Researcher: This site on ACR (COG1399) from Acidaminococcus mixes acidic side chains with exposed hydrophobic ones and a few arginines. A binder has to cover the greasy parts without leaving buried charges unpaired.

The target sequence is MIKINVAEIKKQLIGSASYHYELDPEALDLTEDDVSLEGQVVADFTLHNGGELILLDGSLHFSVKGECGRCLKPLVQPLVSTLEERYYPEGTENLPDDAFTYKFDVVDVTDALRESLLLTVPARMLCKPDCKGICPVCGADRNVAPCNCDTRTIDPRLQALEALLEK

The starting design, a helical minibinder of 85 residues, is QDFSRLFWRFYRRAAKEGSIRAILRLVSRLKRRLSQDPAFTDEVRDLFENFIRYIRRSLENGDDPEDALAAFYDFILEIIAPMQQ

This is the structural model for those sequences.
């Protein structure tokens, strides 16, 4: 829970304040089901008095642990999320579809940070753009030692069964 | 590709918040993010725009959040297939 009182920012015509957080995943309500992170999430952002709203600008730096989608080798990918969000007082009419709200002069940035992080995580991770993957017949890493195996007819489920039967 | 995982995470968050405003925010942010992906075809864009229009109207009408959440569930089922690679 990252709650920030913006009363002082709101009193000044061009009020703003900058913040730096080094966050464990739990502070953003992130679980292993959401994403596997290495290290902390580093958040650097500014809140601005935008008149009728509070503006959030900044970035998140974090590293995602996973496996290559082709060769299954473990990897860690550093990523950067851009933060550009708008916070309107609760009850404001005609809000933008993607706007956040706040009340009692307290902006809770937790959801904005978490959502921006999750939206940045790639759907599939690759160790390199042209990874050739694991041969389903012999298990060779084709990036290192290409093989001549015929893979045209092997169903992955049948491959697992064949390996068991050949023991 | 794990777009399904992202969609269902956002669905669970919308269900926890229990508001139509939350559904609208989350789907709008999803659309903005996914509009940069090659899988975001004209068909996918139309599905997002139609659903956002529906949810915006539900918000304006003060509809039951549970009905809006059920519609979000159905939207996710509909969008997953066109977005697969």
């Amino acid at each position: 829970m990252i709650k920030i009182n913006v009363a002082e920012i709101k009193k000044q015509l061009i009020g703003s304040a900058s913040y730096h957080y080094e966050l464990d995943p739990e502070a953003l309500d992130l679980t292993e089901d959401d994403v596997s992170l290495e290290g902390q999430v580093v958040a650097d952002f500014t809140l601005h008095n935008g008149g009728e709203l509070i503006l959030l600008d900044g970035s998140l730096h974090f590293s995602v642990k996973g496996e290559c989608g082709r060769c299954l080798k473990p990897l860690v990918q550093p990523l950067v999320s851009t933060l550009e969000e708008r916070y309107y007082p609760e009850g404001t009419e005609n809000l933008p579809d993607d706007a956040f709200t706040y009340k009692f002069d307290v902006v809770d940035v937790t959801d904005a940070l978490r959502e921006s992080l999750l939206l940045t995580v790639p759907a599939r991770m690759l160790c390199k753009p042209d990874c050739k993957g694991i041969c389903p017949v012999c298990g060779a890493d084709r990036n290192v030692a290409p093989c001549n195996c015929d893979t045209r007819t092997i169903d992955p489920r049948l491959q697992a069964l064949e390996a068991l039967l050949e023991k | 590709q794990d777009f399904s995982r992202l969609f269902w995470r956002f669905y669970r968050r919308a269900a926890k918040e229990g508001s139509i405003r939350a559904i609208l925010r989350l789907v709008s942010r999803l659309k903005r993010r996914l509009s940069q992906d090659p899988a975001f075809t004209d068909e996918v864009r139309d599905l997002f725009e139609n659903f956002i229009r529906y949810i915006r109207r539900s918000l304006e009408n003060g509809d039951d959040p549970e009905d809006a959440l059920a519609a979000f569930y159905d939207f996710i089922l509909e969008i997953i297939a066109p977005m697969q690679q």

Modeller: Every structure and binding effect discussed here is predicted, and none is measured. Each mutant is built on the working design, the best so far, and compared with it. Substitutions are always in the binder.

Researcher: What happens with Asp2 to Leu in helix 1 and Leu24 to Lys in helix 2?

Modeller: The mutant scores far below the start. Leu2 rests against target Val121, where the aspartate only grazed target Ala123, and position 24 trades packing against target Asp97 for a salt bridge. Both look reasonable, but the binder shifts and its Phe10 leaves target Leu119, which may outweigh them.

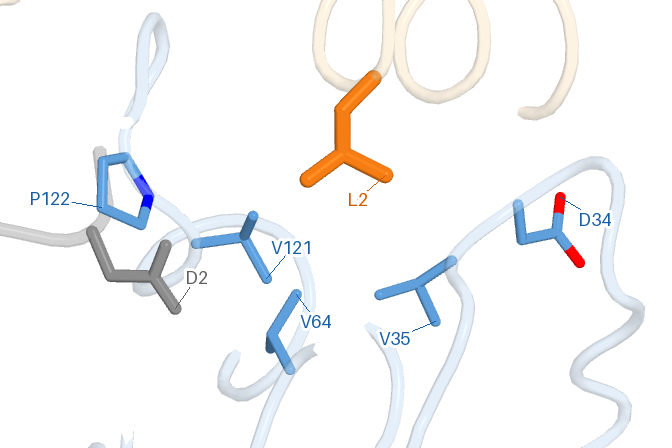
Asp2 to Leu near target Val121 and Pro122, with the old binder laid onto the new pose, the old side chain gray, the new orange and target residues blue. Here and below, any dashes link polar atoms that lie close in one sampled model; the description keeps to bonds found in a majority of the models.

Researcher: And Leu26 to Thr with Leu30 to Gln, both in helix 2?

Modeller: That scores below the working design. Leu26 lies against target Glu115, which the shorter threonine hardly reaches. Gln30 meets target Leu119 more fully than leucine did, but binder Arg21 loses its hold on target Leu95 and Pro96.

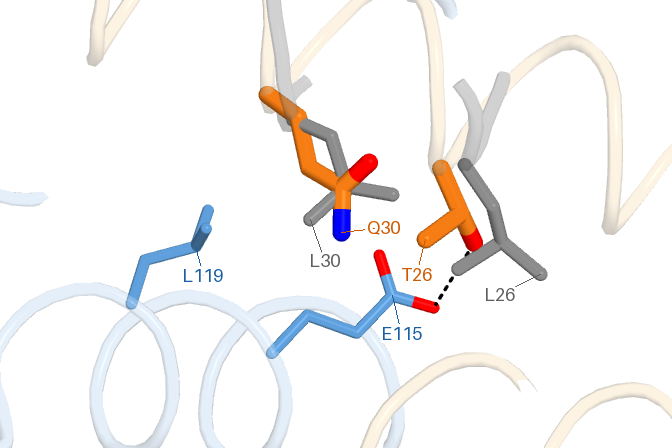
Leu26 to Thr and Leu30 to Gln beside target Glu115 and Leu119.

Researcher: What about Arg12 to Glu and Arg25 to Ile?

Modeller: It scores far below, and no reliable complex emerges. Arg12 only brushes target Asp34, whereas Arg25, in helix 2, lies along target Asp98, Ala99 and Phe100 and pairs with Glu115. Isoleucine lacks that reach and charge, making it the likelier cause.

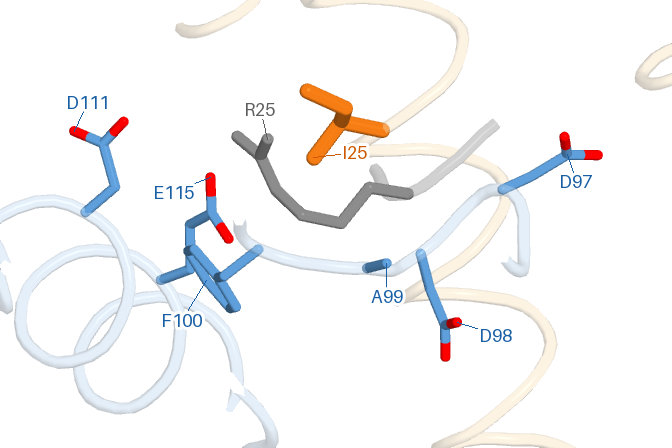
Arg25 to Ile with target Asp98, Phe100 and Glu115.

Researcher: Suppose we pair Phe10 to Leu with Arg25 to Glu.

Modeller: This pair also scores far below. Phe10, in helix 1, covers target Glu115, Leu118 and Leu119, while leucine just skims Leu119. Glu25 brings negative charge to an acidic loop and keeps little contact, and the binder shifts.

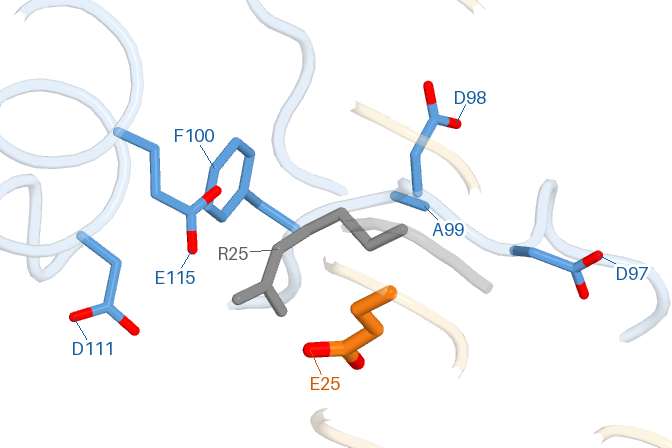
Arg25 to Glu with target Asp97, Ala99 and Glu115.

Researcher: How does Arg25 to Thr with Leu26 to Met fare?

Modeller: Far below the working design. Thr25 only grazes target Asp97, and Met26 finds no lasting partner, so both positions let go of target Glu115. Binder Arg29 gains backbone hydrogen bonds to target Asp98 and Ala99 but gives up its salt bridge to Glu85.

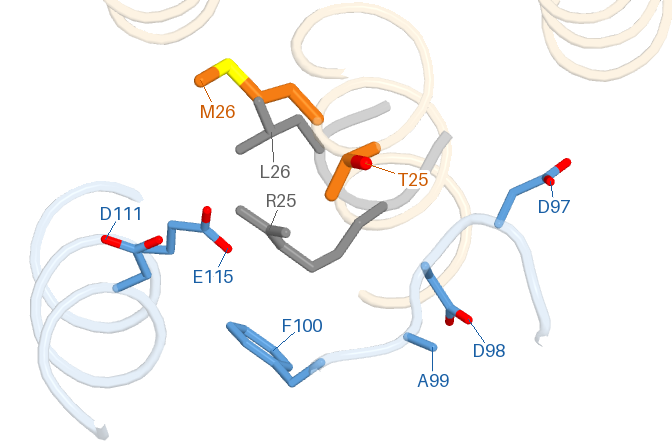
Arg25 to Thr and Leu26 to Met near target Asp97, Phe100 and Glu115.

Researcher: What do Ala22 to Val and Arg32 to Glu do in helix 2?

Modeller: They score above the working design, and both are kept. The contacts don't explain why. Position 22 has no stable target contact either way, and Glu32 replaces salt bridges to target Glu85 and Asp98 with a like charge near Asp98.

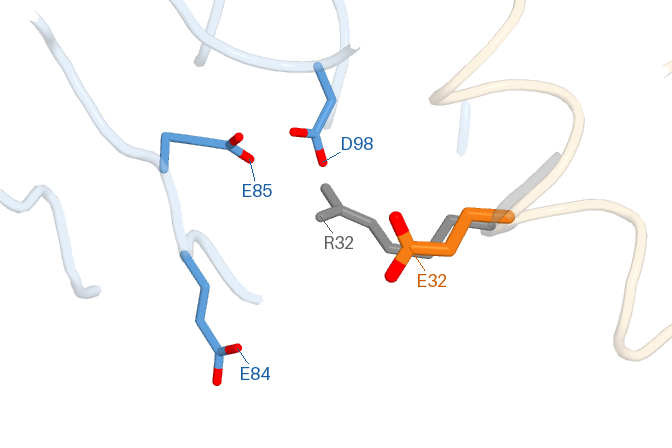
Arg32 to Glu beside target Glu84, Glu85 and Asp98.

Researcher: And Arg13 to Glu in helix 1, with Ile80 to Thr in helix 4?

Modeller: This mutant scores above and becomes the working design. Arg13 paired with target Asp29 but crowded the positive target Arg114. Glu13 forms a salt bridge with Arg114, despite target Glu115 nearby, and binder Arg9 takes over Asp29. Position 80 stays off the interface, so the charge reversal is the plausible reason, though it is not isolated.

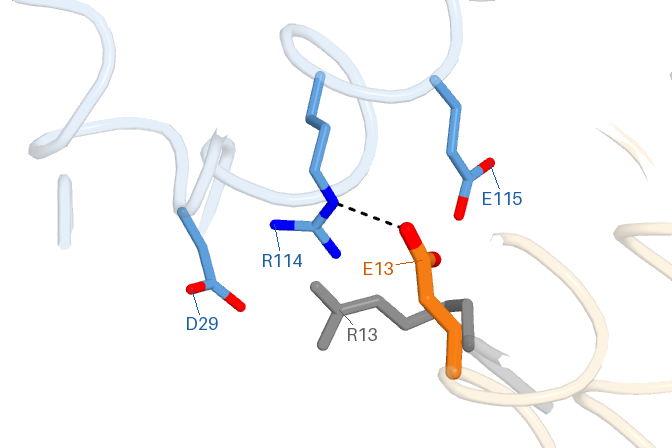
Arg13 to Glu among target Asp29, Arg114 and Glu115.

Researcher: What if Arg25 to Thr comes with Leu26 to Ile?

Modeller: The result scores far below, with no dependable placement. In the working design, Arg25 bridges to target Asp111 and Glu115, and Leu26 leans on Glu115. Threonine cannot make those bridges, and adjacent beta-branched residues may also strain the helix.

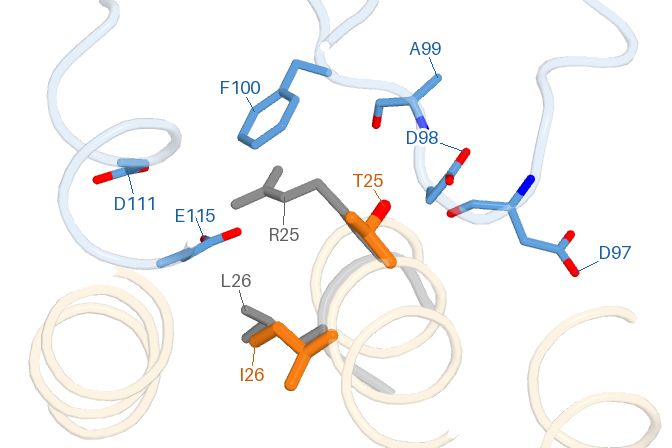
Arg25 to Thr and Leu26 to Ile, laid onto the earlier pose near target Asp111 and Glu115.

Researcher: How about Glu13 to Asp and Leu24 to Pro?

Modeller: They score far below, leaving the binding mode uncertain. The shorter aspartate may struggle to reach target Arg114. Proline replaces a contact with target Asp97 and, lacking a backbone amide hydrogen, probably disturbs helix 2.

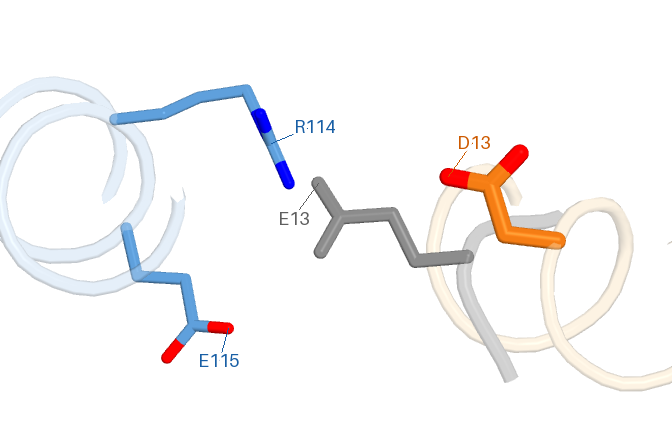
Glu13 to Asp, laid onto the earlier pose beside target Arg114 and Glu115.

Researcher: Arg9 to Asn with Leu24 to Gly?

Modeller: Again far below, without a trustworthy structure. Arg9, in helix 1, forms salt bridges with target Asp29 and Asp34, which neutral asparagine cannot. Glycine offers no side chain to target Asp97 and tends to loosen helices.

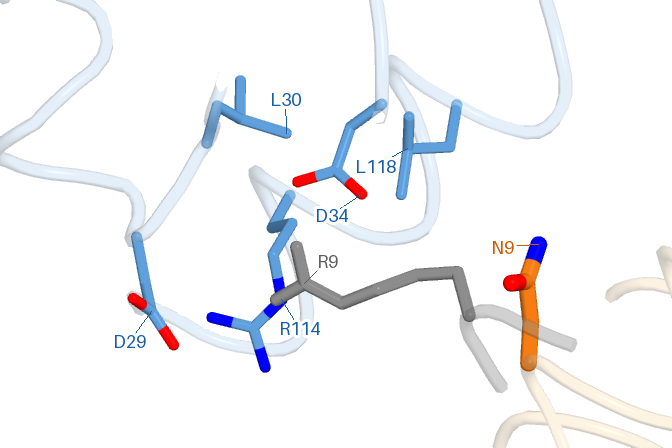
Arg9 to Asn, laid onto the earlier pose near target Asp29 and Asp34.

Researcher: What comes of Ser28 to Asn in helix 2 and Ile52 to Gln in helix 3?

Modeller: That mutant scores far below. Local contacts don't account for it, since position 28 still rests on target Asp97 and position 52 still grazes it. Helix 1 rearranges its contacts, with binder Phe3 leaving target Ala123, so the effect may be indirect.

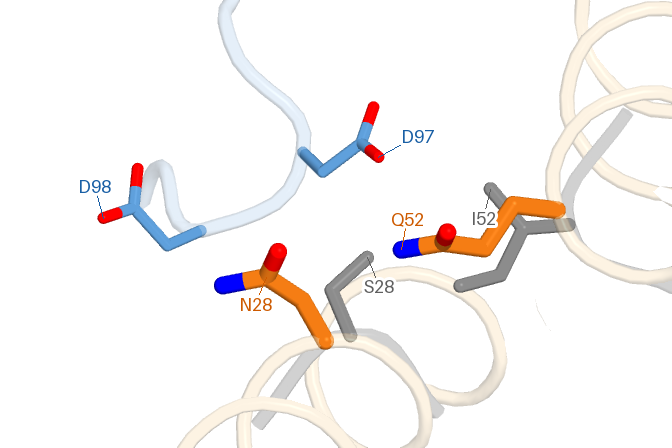
Ser28 to Asn and Ile52 to Gln near target Asp97 and Asp98.

Researcher: And Arg5 to Lys with Leu24 to Tyr?

Modeller: Together they score far below, and the binder cannot be placed with confidence. Arg5 hydrogen-bonds to the backbone of target Asp33 and lies against Asp34. Lysine keeps the charge with a different geometry, while tyrosine may be too bulky beside target Asp97.

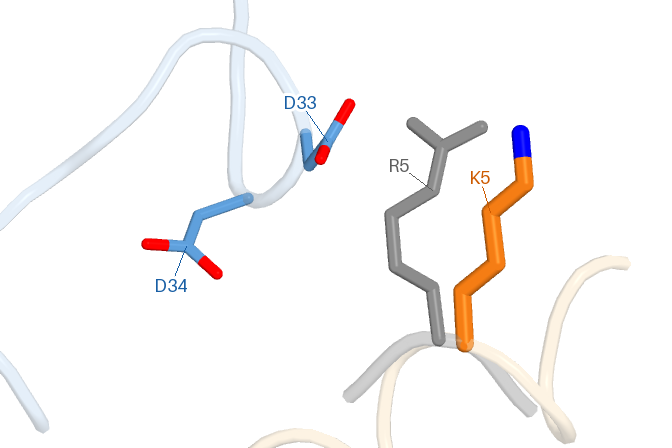
Arg5 to Lys, laid onto the earlier pose beside target Asp33 and Asp34.

Researcher: What about Leu30 to Lys and Glu32 to Asp?

Modeller: This one scores below the working design. Lys30 presses on target Leu119, which leucine only brushed, and Asp32 keeps the like charge near target Asp98. Losses elsewhere may matter more: binder Phe10 leaves target Glu115, and binder Arg29 loses its hydrogen bond to target Ser116.

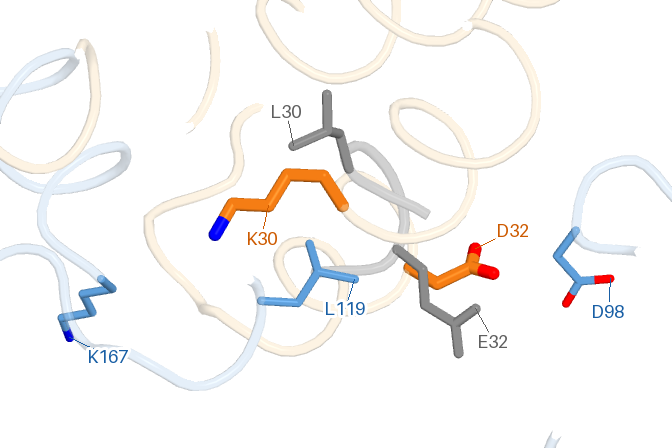
Leu30 to Lys and Glu32 to Asp with target Asp98 and Leu119.

Researcher: Suppose we combine Leu24 to Tyr and Arg25 to Tyr.

Modeller: The combination scores far below. The binder docks differently, with Tyr24 on target Ile14 and Tyr25 against target His48 and Leu55, hydrogen-bonded to Asp57. These contacts apparently fail to replace the grip on the target's Asp97 loop and Glu115.

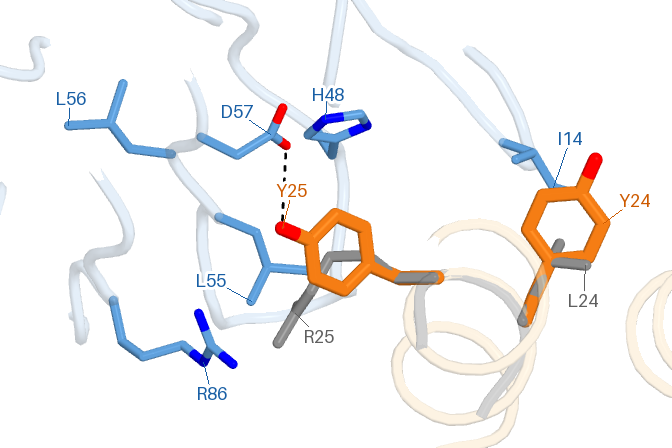
Leu24 to Tyr and Arg25 to Tyr near target Ile14, His48, Leu55 and Asp57, with the old binder laid onto the new pose.

Researcher: How do Gln1 to Asp and Arg29 to Ser fare?

Modeller: Far below, with no convincing complex. Gln1, at the tip of the chain, hardly meets the target. Arg29, in helix 2, pairs with target Glu85 and Glu115, hydrogen-bonds to Ser116 and lies against Phe100 and Leu119. Serine is too short to span these, which probably explains the drop.

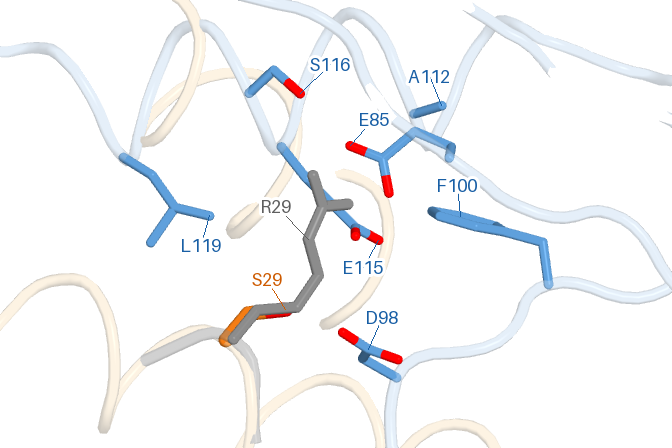
Arg29 to Ser, laid onto the earlier pose among target Glu85, Phe100, Glu115 and Leu119.

Researcher: And Glu32 to Val with Arg33 to Lys?

Modeller: That scores below, for no obvious local reason. Val32 removes the like charge near target Asp98, and Lys33 keeps arginine's packing and backbone hydrogen bond at target Leu119. Farther off, binder Arg9 exchanges its salt bridge with target Asp29 for contact with Leu118.

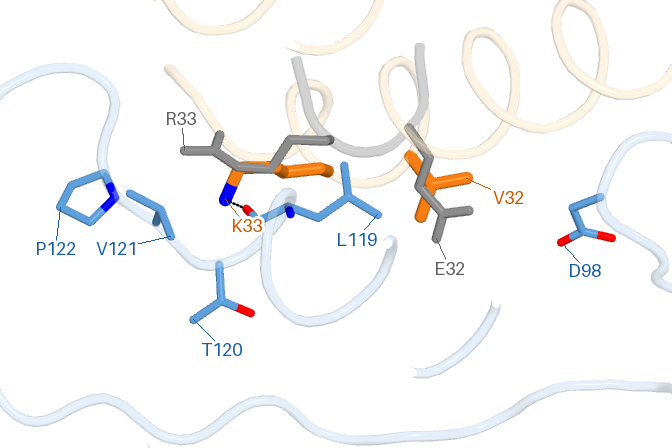
Glu32 to Val and Arg33 to Lys near target Asp98 and Leu119.

Researcher: What happens with Leu24 to Tyr and Arg56 to Leu?

Modeller: The mutant scores far below and sits differently on the target. Tyr24 touches target Asp98 as well as Asp97, but Leu56, in helix 3, loses arginine's salt bridge to Asp97. Either added bulk or lost charge could be responsible.

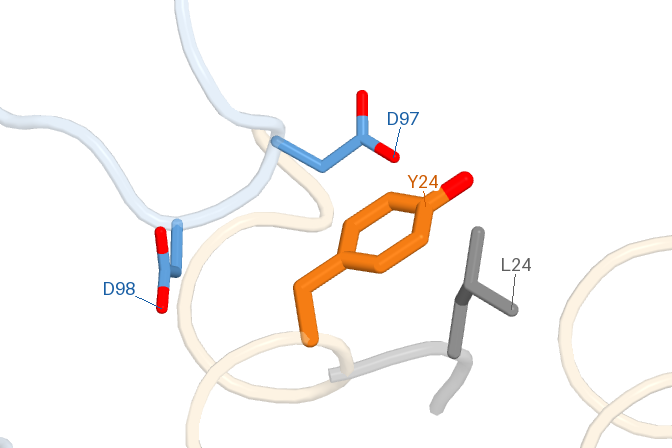
Leu24 to Tyr beside target Asp97 and Asp98, with the old binder laid onto the new pose.

Researcher: What about Phe10 to Met and Glu17 to Arg in helix 1?

Modeller: They score above the working design and are carried forward. Flexible Met10 keeps contact with target Leu118 and Leu119 while releasing Glu115. Glu17 sat near the like-charged target Asp111, whereas Arg17 pairs with target Asp29, although it lies against Arg114. The binder shifts, its Phe3 leaving target Ala123 and its Arg9 gaining hydrogen bonds to the target backbone. Better charge pairing may help, but neither substitution is tested alone.

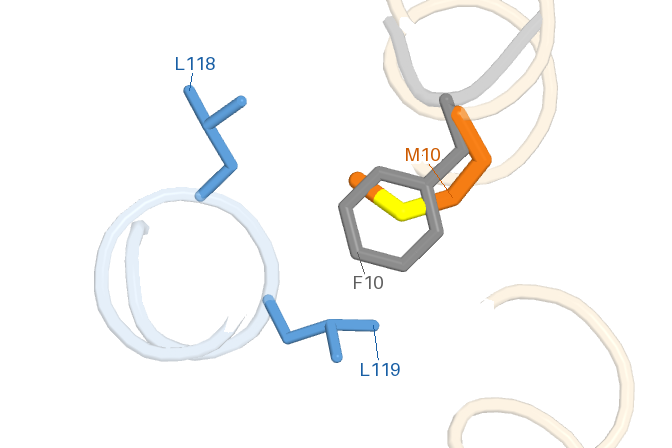
Phe10 to Met beside target Leu118 and Leu119, with the old binder laid onto the new pose.

Researcher: Which design is best overall?

Modeller: That one, which scores far above the start and has a confidently predicted interface. It carries Phe10 to Met, Arg13 to Glu, Glu17 to Arg, Ala22 to Val, Arg32 to Glu and Ile80 to Thr.

Its sequence is QDFSRLFWRMYREAAKRGSIRVILRLVSRLKERLSQDPAFTDEVRDLFENFIRYIRRSLENGDDPEDALAAFYDFILEITAPMQQ

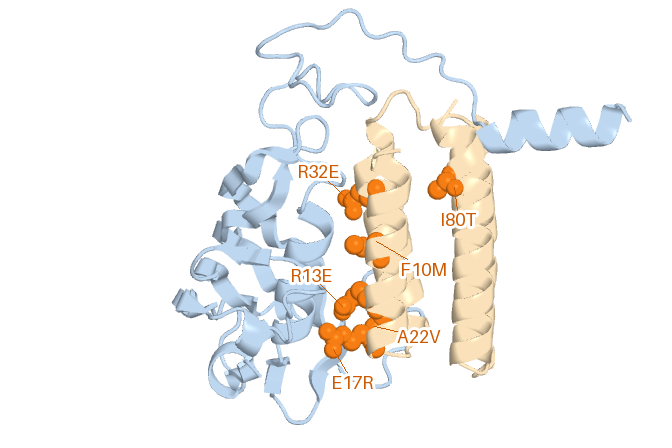
The final complex, with the target pale blue, the binder pale orange and side chains that differ from the start as orange spheres.

Researcher: So what does this target want from a binder?

Modeller: The predictions favor long, positive side chains that both pair with its acids and cover nearby hydrophobic surface. Binder Arg25 reaches target Glu115 and Phe100, and binder Arg29 reaches target Glu85, Asp98 and Leu119. Around them, binder Leu24 and Arg56 hold target Asp97, while binder Leu26, Leu30 and Arg33 lie along the target helix at Glu115 and Leu119.

On helix 1, they favor hydrophobic Met10 over target Leu118 and Leu119, Arg9 donating hydrogen bonds to the target backbone, and locally matched charges: Glu13 for target Arg114, and Arg17 for target Asp29.

They argue against replacing binder Leu24, Arg25 or Arg29, and against polar residues at binder positions 26, 30 and 52, though each of those substitutions comes paired with another. A salt bridge alone is a poor guide, since the Lys24 mutant gains one and scores far below, while the Glu32 mutant gives up its bridges and scores above.